# Designing a minibinder against a bacterial PKD domain

The surface in question lies on a PKD domain-containing protein from an unclassified member of the Acidobacteriota. It consists of two stretches of strand and a short loop, and a 63-residue minibinder lies across them.

Target: MVPTPTWTPTPTPTPTRTATPSILTASFAVSSAAPYVGGAVQFTDTSAGVPRSWQWTFGDGASSTDRNPTHAYALRGAYTVTLRVGNATTTSQAIRTITVGARARRHLRRR

Starting binder: QEYRLGRATFREAYAVMLRTARRLGLDVDMTQVRRQDGFLYFDLHLRDGRRVRFIFPESPNDQ

Structure prediction before any mutation:
Amino acid sequence: MVPTPTWTPTPTPTPTRTATPSILTASFAVSSAAPYVGGAVQFTDTSAGVPRSWQWTFGDGASSTDRNPTHAYALRGAYTVTLRVGNATTTSQAIRTITVGARARRHLRRR
Amino acid sequence: QEYRLGRATFREAYAVMLRTARRLGLDVDMTQVRRQDGFLYFDLHLRDGRRVRFIFPESPNDQ
């Protein structure tokens, strides 16, 4: 007999929040962790809890307070990206590394 | 997996956490930092889906 699962996932609802929020926990996604110079990267807040503010530092001296900014790097290198989220009483931060490569060039095959 | 370490400022704890993660060969995707009840928590999300936590009692960083 196939065992019945002890959990049944509820379809993800559109949240209408009247419930107690979870602890504020910073999290974010990136559209690419290895862009090349000049390539726009989408940064997307995936934080848990109810953030009221966003502070991004992109590791190249730039920053943003947008919730879901885009950013492009002018120079190749490894950059530490930090999202700090806050509410009235607490903050949380998440940290990831992005490695920016030189722009792709036409391949020249050797014979 | 959970590592409880000695009292440290944020700066010291972060350096120790990074050095230890490198020595253990952890392939870190994202690090989450929280402060709770006088402790610093570093939650490391590894690319293989595992999670590792480093916990430090926090010393004040008086600047």
């Amino acid at each position: 007999m196939v065992p019945t699962p002890t959990w049944t996932p509820t379809p993800t609802p559109t949240p209408t929040r009247t419930a107690t929020p979870s602890i504020l926990t910073a999290s974010f996604a990136v559209s690419s962790a290895a862009p090349y110079v000049g390539g726009a990267v989408q940064f997307t807040d995936t934080s848990a809890g109810v953030p009221r503010s966003w502070q991004w530092t992109f590791g190249d001296g730039a920053s943003s307070t947008d919730r879901n900014p885009t950013h492009a790097y002018a120079l190749r290198g490894a950059y530490t990206v930090t999202l700090r989220v806050g509410n009235a009483t607490t903050t949380s931060q998440a940290i990831r590394t992005i490695t920016v490569g030189a722009r792709a060039r036409r391949h020249l095959r050797r014979r | 997996q959970e590592y409880r370490l000695g009292r440290a400022t944020f700066r010291e704890a972060y350096a120790v956490m990074l050095r230890t993660a490198r020595r253990l060969g952890l392939d870190v995707d994202m690090t989450q930092v929280r402060r709770q009840d006088g402790f610093l928590y570093f939650d490391l999300h590894l690319r293989d889906g595992r999670r590792v936590r480093f916990i430090f009692p926090e010393s004040p960083n008086d600047q």

All structures and outcomes here are computed, with each effect judged from a predicted complex and none measured.

The binder's second strand pairs with the target through backbone hydrogen bonds, T31 to target I95 and V33 to target Q93. Binder D29 forms a salt bridge with target R96, M30 packs against target S27, A94 and R96, and Q32 hydrogen-bonds to the backbone of target A26. From the binder's first helix, Y14 rests on target I95. Each candidate is built from, and compared with, the best design so far, called the parent.

## The binder's second strand

Could Q32L/V33L weaken the interaction with the target? Yes, the prediction is that it weakens greatly. In the parent, Q32 bonds to the backbone of target A26, while V33 pairs with and packs against target Q93. Leucine at 32 has no polar group to make its bond, and at 33 it replaces a branched residue well suited to strands. The candidate has no reliable placement on the target, and either swap could be responsible.

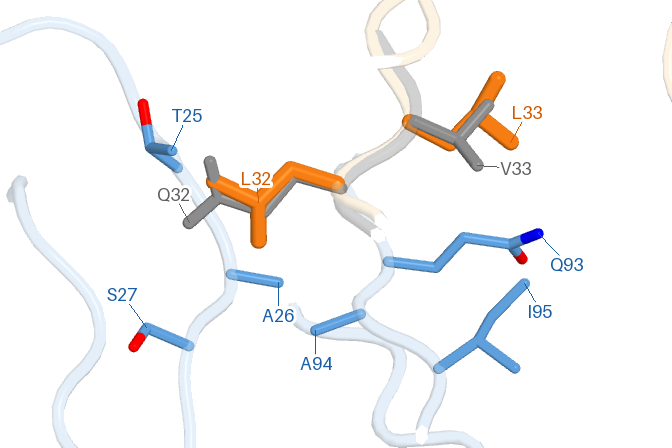
Q32L/V33L is laid onto the parent's pose near target A26 and Q93, with old side chains gray, new ones orange and target residues blue. These views use one predicted model apiece and draw its polar contacts as dashes; only those that persist from model to model count as bonds in the text.

Does M30E/V33Q gain or lose affinity compared with the parent? It loses a great deal of predicted affinity. Glutamate puts a charge where methionine lies against target S27, A94 and R96, and glutamine replaces the small valine against target Q93. No convincing complex emerges, so any attraction between E30 and target R96 appears insufficient.

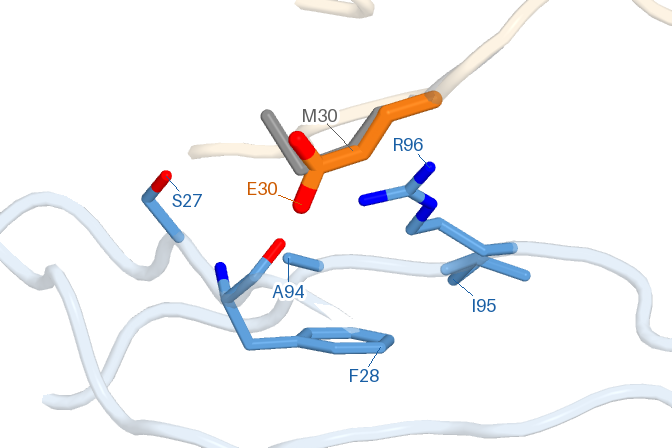
M30E is laid onto the parent's pose beside target S27, A94 and R96.

If we make M30Y/T31I, do we lose affinity? Yes, computed affinity falls sharply, and the binder finds no settled position. Tyrosine sets a rigid ring where flexible methionine fits against target S27, A94 and R96. T31 bonds to target I95 through its backbone, which isoleucine could also do, so suspicion leans toward position 30 without being proof.

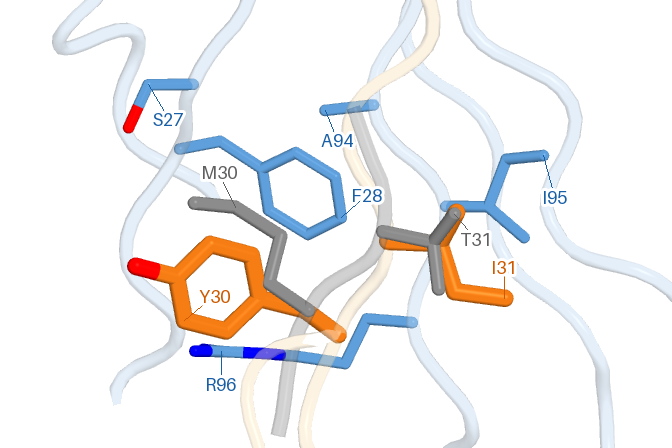
M30Y/T31I is shown with target S27, A94, I95 and R96.

Is D29N/Q32L a better binder, a worse one or an equivalent? It is predicted to be much worse. Asparagine keeps the shape of D29 but drops the charge that pairs with target R96, and leucine cannot reproduce the bond from Q32 to target A26. With both polar links removed, the model offers no dependable pose.

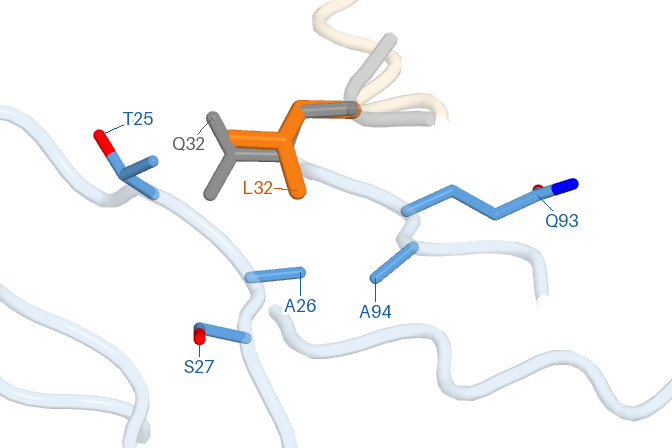
Q32L is shown near target T25, A26 and S27.

## Around target Q93 and I95

Is L5F/F10Y/V33Y likely to improve, impair or maintain binding? It is predicted to improve it, and this candidate becomes the parent. In the binder's helix, F10 only grazes target Q93, whereas Y10, with its added hydroxyl, hydrogen-bonds to it. Y33 keeps valine's pairing and packing with target Q93 and adds a backbone hydrogen bond with target S92. Loop position 5 has no lasting contact before or after. The new bonds plausibly help, but the pose shifts too, and no single swap can take the credit.

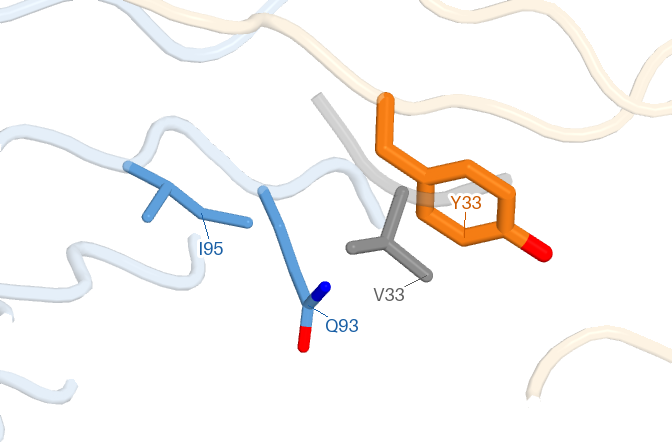
V33Y is shown beside target Q93 and I95.

Does Y14F/Q36N disrupt the binder's association with the target? Yes, the modelled association is weaker, and the parent stays. Binder F14 packs on target I95 just as tyrosine does, while the shorter N36 loses the faint touch of Q36 on target I23. The pose moves, and these small contact changes do not clearly explain the decline.

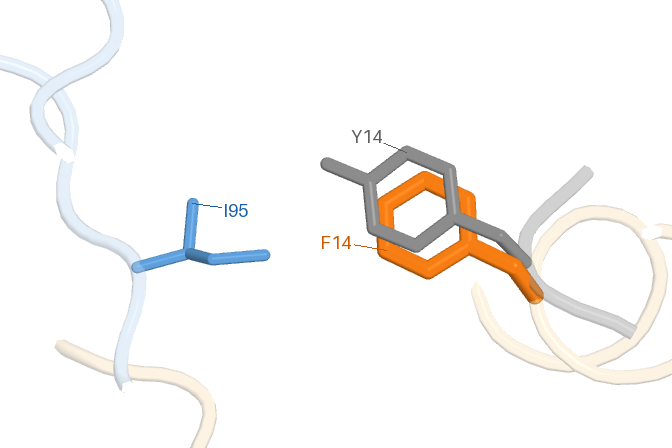
Y14F is shown against target I95.

Could Y10F/M30F weaken the interaction? Yes, it is expected to weaken it severely. Removing the hydroxyl at binder position 10 removes the means of bonding to target Q93, and phenylalanine replaces the methionine against target S27, A94 and R96. No credible pose remains. The starting design docks with F10, which hints that the ring at 30 is the larger problem.

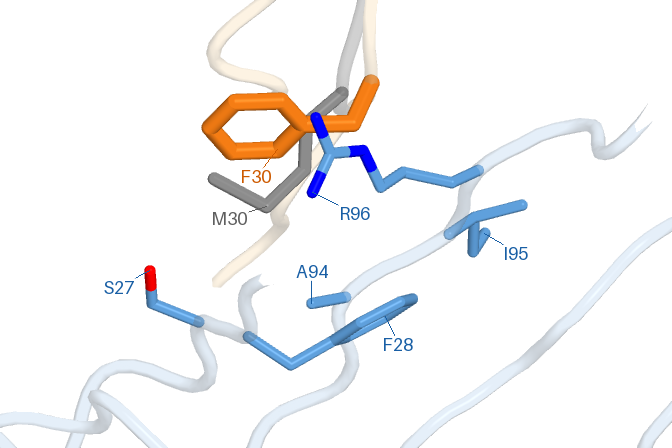
M30F is laid onto the parent's pose near target S27, A94 and R96.

## The patch formed by target S27, A94 and R96

Does M30Y/Q32Y gain or lose affinity? It loses heavily in the prediction. In this parent, Q32 packs on target T25 as well as bonding to target A26, and M30 lies against the neighbouring patch. The swaps put two broad rings on the same face of the binder's strand. They may not fit where slender chains do, and the model cannot place the candidate with confidence.

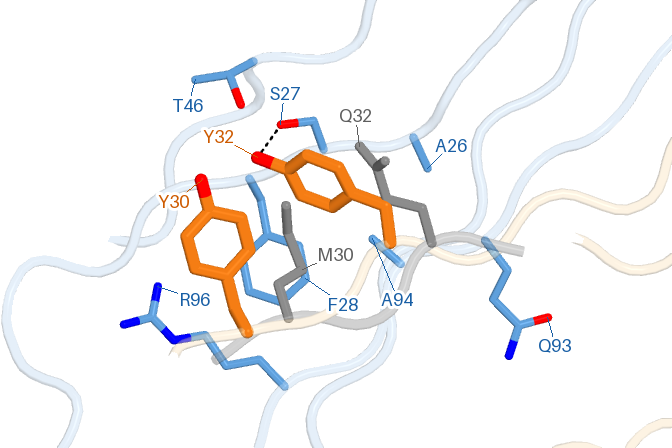
M30Y/Q32Y is shown with target A26, S27, A94 and R96.

If we make M30W/Q36V, do we lose affinity? Yes, predicted affinity drops steeply. The binder still docks, in a shifted pose. W30 packs on target S27 and R96 but misses A94, which methionine reaches, while V36 brushes target I23 as lightly as glutamine does. The larger side chain thus touches less of the patch, suggesting that shape matters more here than hydrophobic bulk.

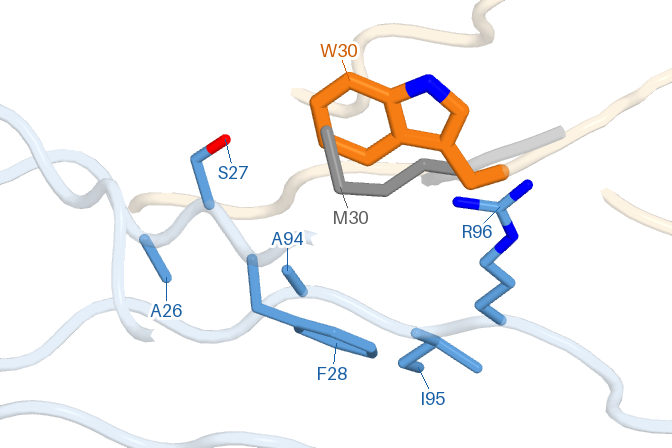
M30W is shown near target S27, A94 and R96.

Is A21R/M30Y/Q36E better, worse or equivalent? It is computed to be a far worse binder, with no trustworthy pose. In the parent, helix residue A21 has no steady contact and Q36 only skims target I23. The new charges could have effects of their own, but M30Y alters the only substantial contact of the three, and it recurs in other candidates that lose their placement.

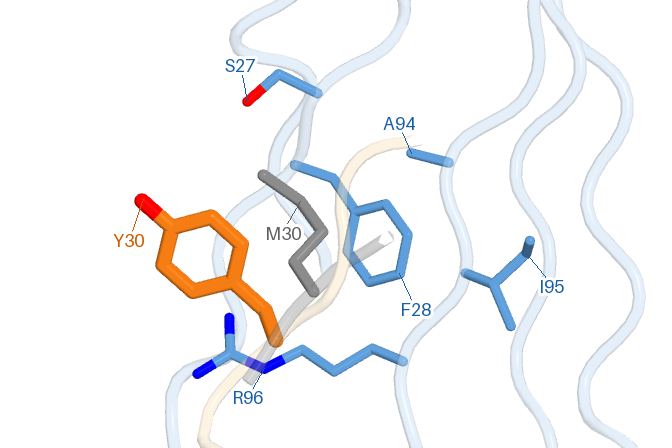
M30Y is shown with target S27, F28, A94 and R96.

Should D29S/Q32M/Y33P improve, impair or maintain binding? It should impair it badly, according to the model, which finds no reliable complex. Serine lacks the charge for target R96. Methionine is about as long as glutamine but has no amide to offer target A26. Proline lacks the backbone NH used in strand pairing, right where Y33 bonds with target S92 and Q93. Any of these could contribute.

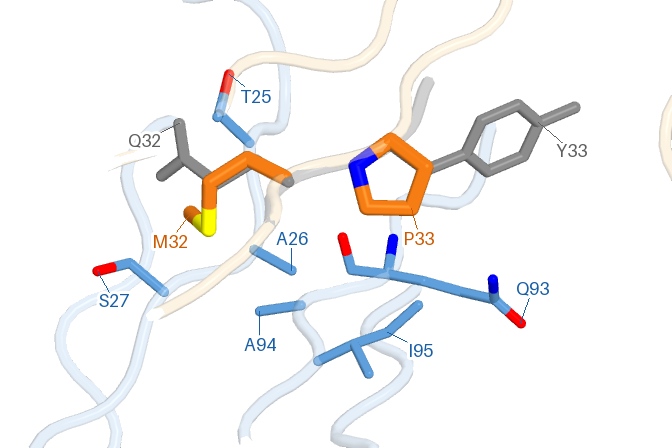
Q32M/Y33P is laid onto the parent's pose near target T25, A26 and Q93.

Does D29F/M30L disrupt association? Yes, the predicted association is much weaker, and the binder sits differently. F29 trades the salt bridge with target R96 for glancing contact with target I95 and R96. L30 still packs on target R96 but no longer on S27 or A94. Leucine is often a mild substitute for methionine, yet its shorter, forked chain may be unable to span this patch.

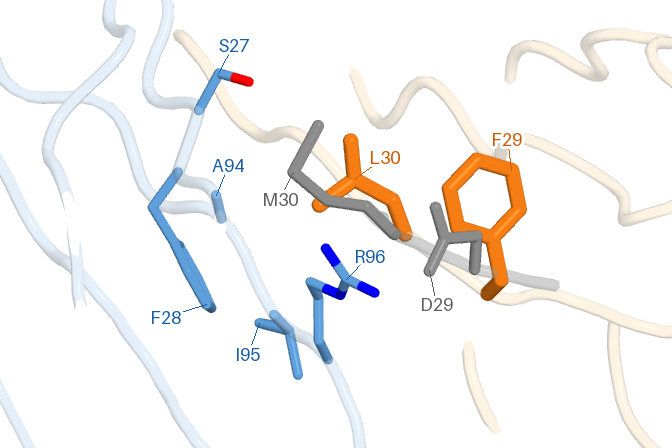
D29F/M30L is shown beside target S27, A94, I95 and R96.

Could D29P/M30I weaken the interaction? Yes, the expected weakening is large, and no clear pose is found. Proline removes the charge facing target R96 and constrains the binder's backbone. Isoleucine, branched close to the backbone, lacks the reach of the methionine that touches target S27, A94 and R96. The two effects cannot be separated.

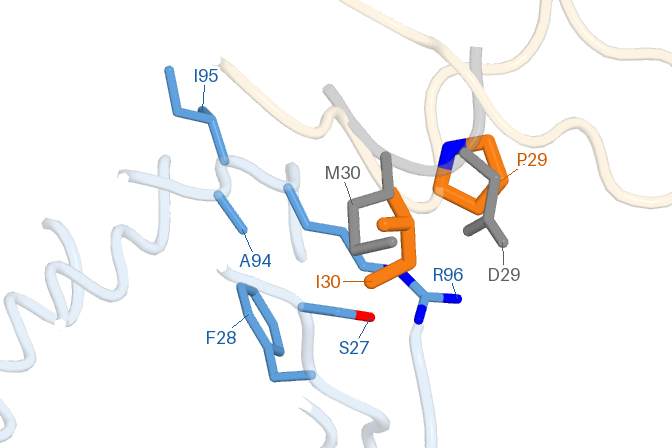
D29P/M30I is shown near target S27, A94 and R96.

## The strand pairing and its surroundings

Does Q32K/Y33F gain or lose affinity? It loses much of its modelled affinity and has no secure placement. Lysine puts a positive charge where the neutral Q32 meets target T25 and A26. Phenylalanine keeps the ring and backbone with which Y33 engages target S92 and Q93, so lysine seems the likelier cause, though the missing hydroxyl may count too.

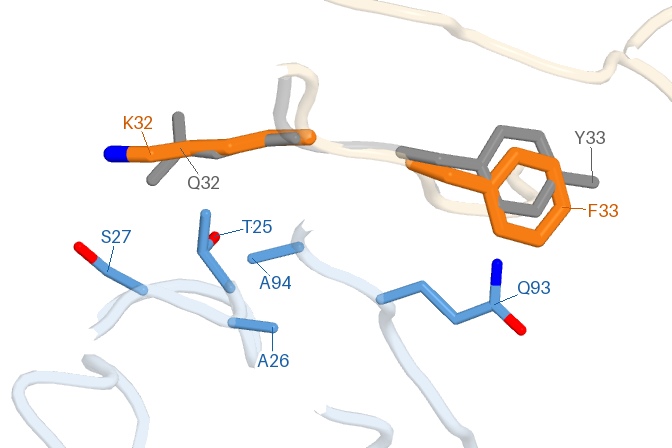
Q32K/Y33F is shown with target T25, A26 and Q93.

If we make T31I/F39N, do we lose affinity? No, predicted affinity rises, and this candidate becomes the parent. Binder I31 keeps threonine's backbone bond with target I95. Position 39, in the binder's third strand, has no steady target contact with either residue. The pose shifts, and the contacts do not explain the gain. Isoleucine is evidently acceptable at 31 here, which strengthens the suspicion against M30Y in the earlier M30Y/T31I.

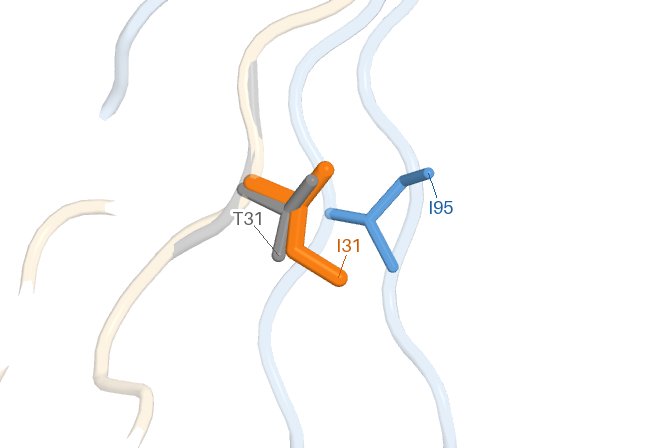
T31I is shown beside target I95.

Is Y10F/R35M better, worse or equivalent? It is a much worse binder in the prediction. F10 merely brushes target Q93 where tyrosine forms a hydrogen bond, and M35 loses arginine's slight contact with target T90. Binder Q32 also stops packing on target T25. Since M30 is untouched this time, the result suggests that the Y10 hydroxyl matters, although R35M may share the blame.

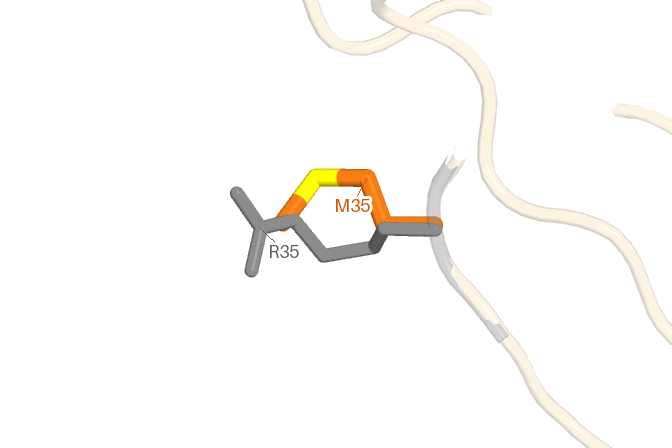
R35M is shown with no target residue close enough to draw.

Is R7K/L40M likely to improve, impair or maintain binding? The model expects an improvement, and this candidate becomes the parent. Neither position 7, in a binder loop, nor position 40, in the third strand, holds a steady target contact before or after these conservative swaps. Elsewhere, binder R34 now packs on target I23. The benefit may be indirect, through a small adjustment in how the binder presents its second strand.

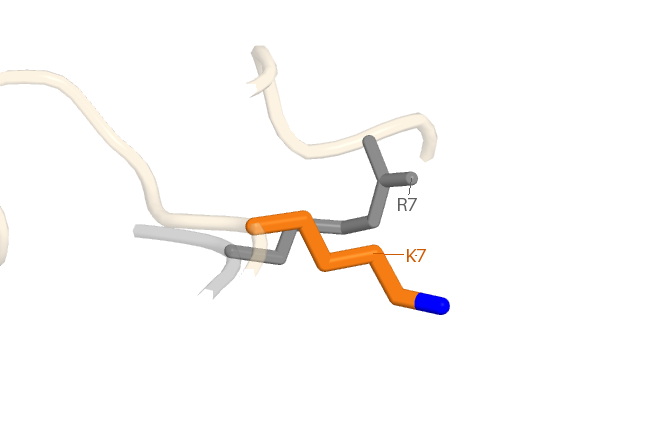
R7K is shown with no target residue near enough to appear.

Does Q32N/R34I disrupt association? Yes, the computed association is severely disrupted, with no confident placement, and the parent stays. Asparagine keeps the amide of Q32 but is one carbon shorter, so it may fall short of target T25 and A26. Isoleucine replaces the long arginine chain that lies against target I23. Lost reach at either position is a plausible cause.

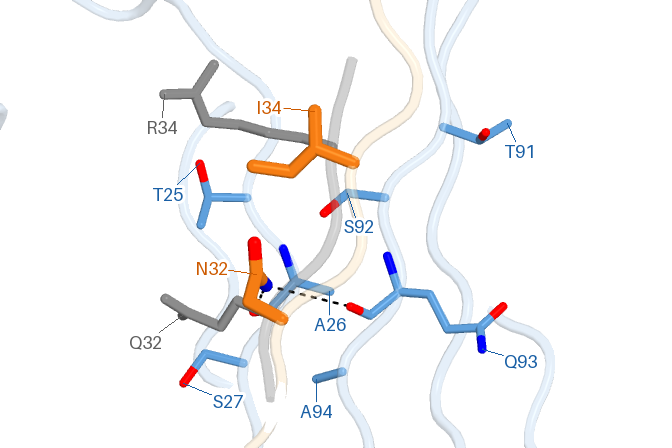
Q32N/R34I is shown near target T25, A26, S92 and Q93.

## The whole interface

The best design overall carries L5F/F10Y/V33Y, T31I/F39N and R7K/L40M. It is predicted to bind far better than the starting design, with a confidently modelled interface.

Final binder: QEYRFGKATYREAYAVMLRTARRLGLDVDMIQYRRQDGNMYFDLHLRDGRRVRFIFPESPNDQ

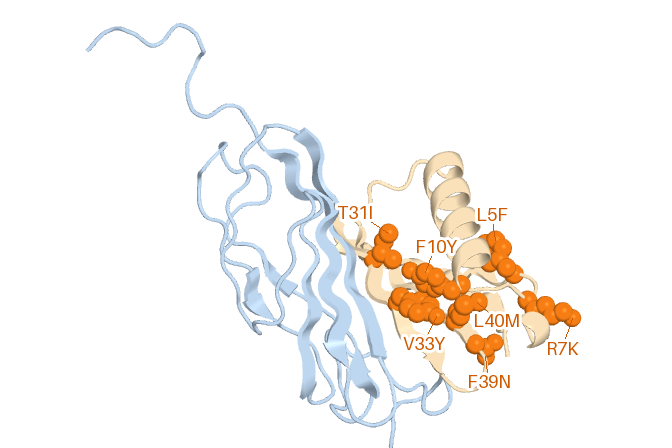
The final complex is shown with the target pale blue, the binder pale orange and the side chains that differ from the start as orange spheres.

What does this target want from a binder? The predictions favor a strand that pairs with the target's own, with binder position 31 bonding to target I95 and position 33 to target S92 and Q93. The best design uses isoleucine and tyrosine there.

Along that strand, they favor an acidic D29 for target R96, a slender, flexible M30 across target S27, A94 and R96, and the full length and neutral amide of Q32 for target T25 and A26. The long R34 adds packing on target I23. From the helix, they favor Y10, whose hydroxyl can bond to target Q93, and an aromatic ring on target I95, with tyrosine preferred at 14.

The predictions argue against rings, branched chains or an acidic residue at 30, loss of the charge at 29, proline in the pairing strand, and replacement of Q32. Every candidate that changes 29, 30 or 32 fares far worse, though always with more than one swap, so the individual preferences remain inferences. The predicted gains come from keeping those three residues while varying their neighbours and positions away from the target.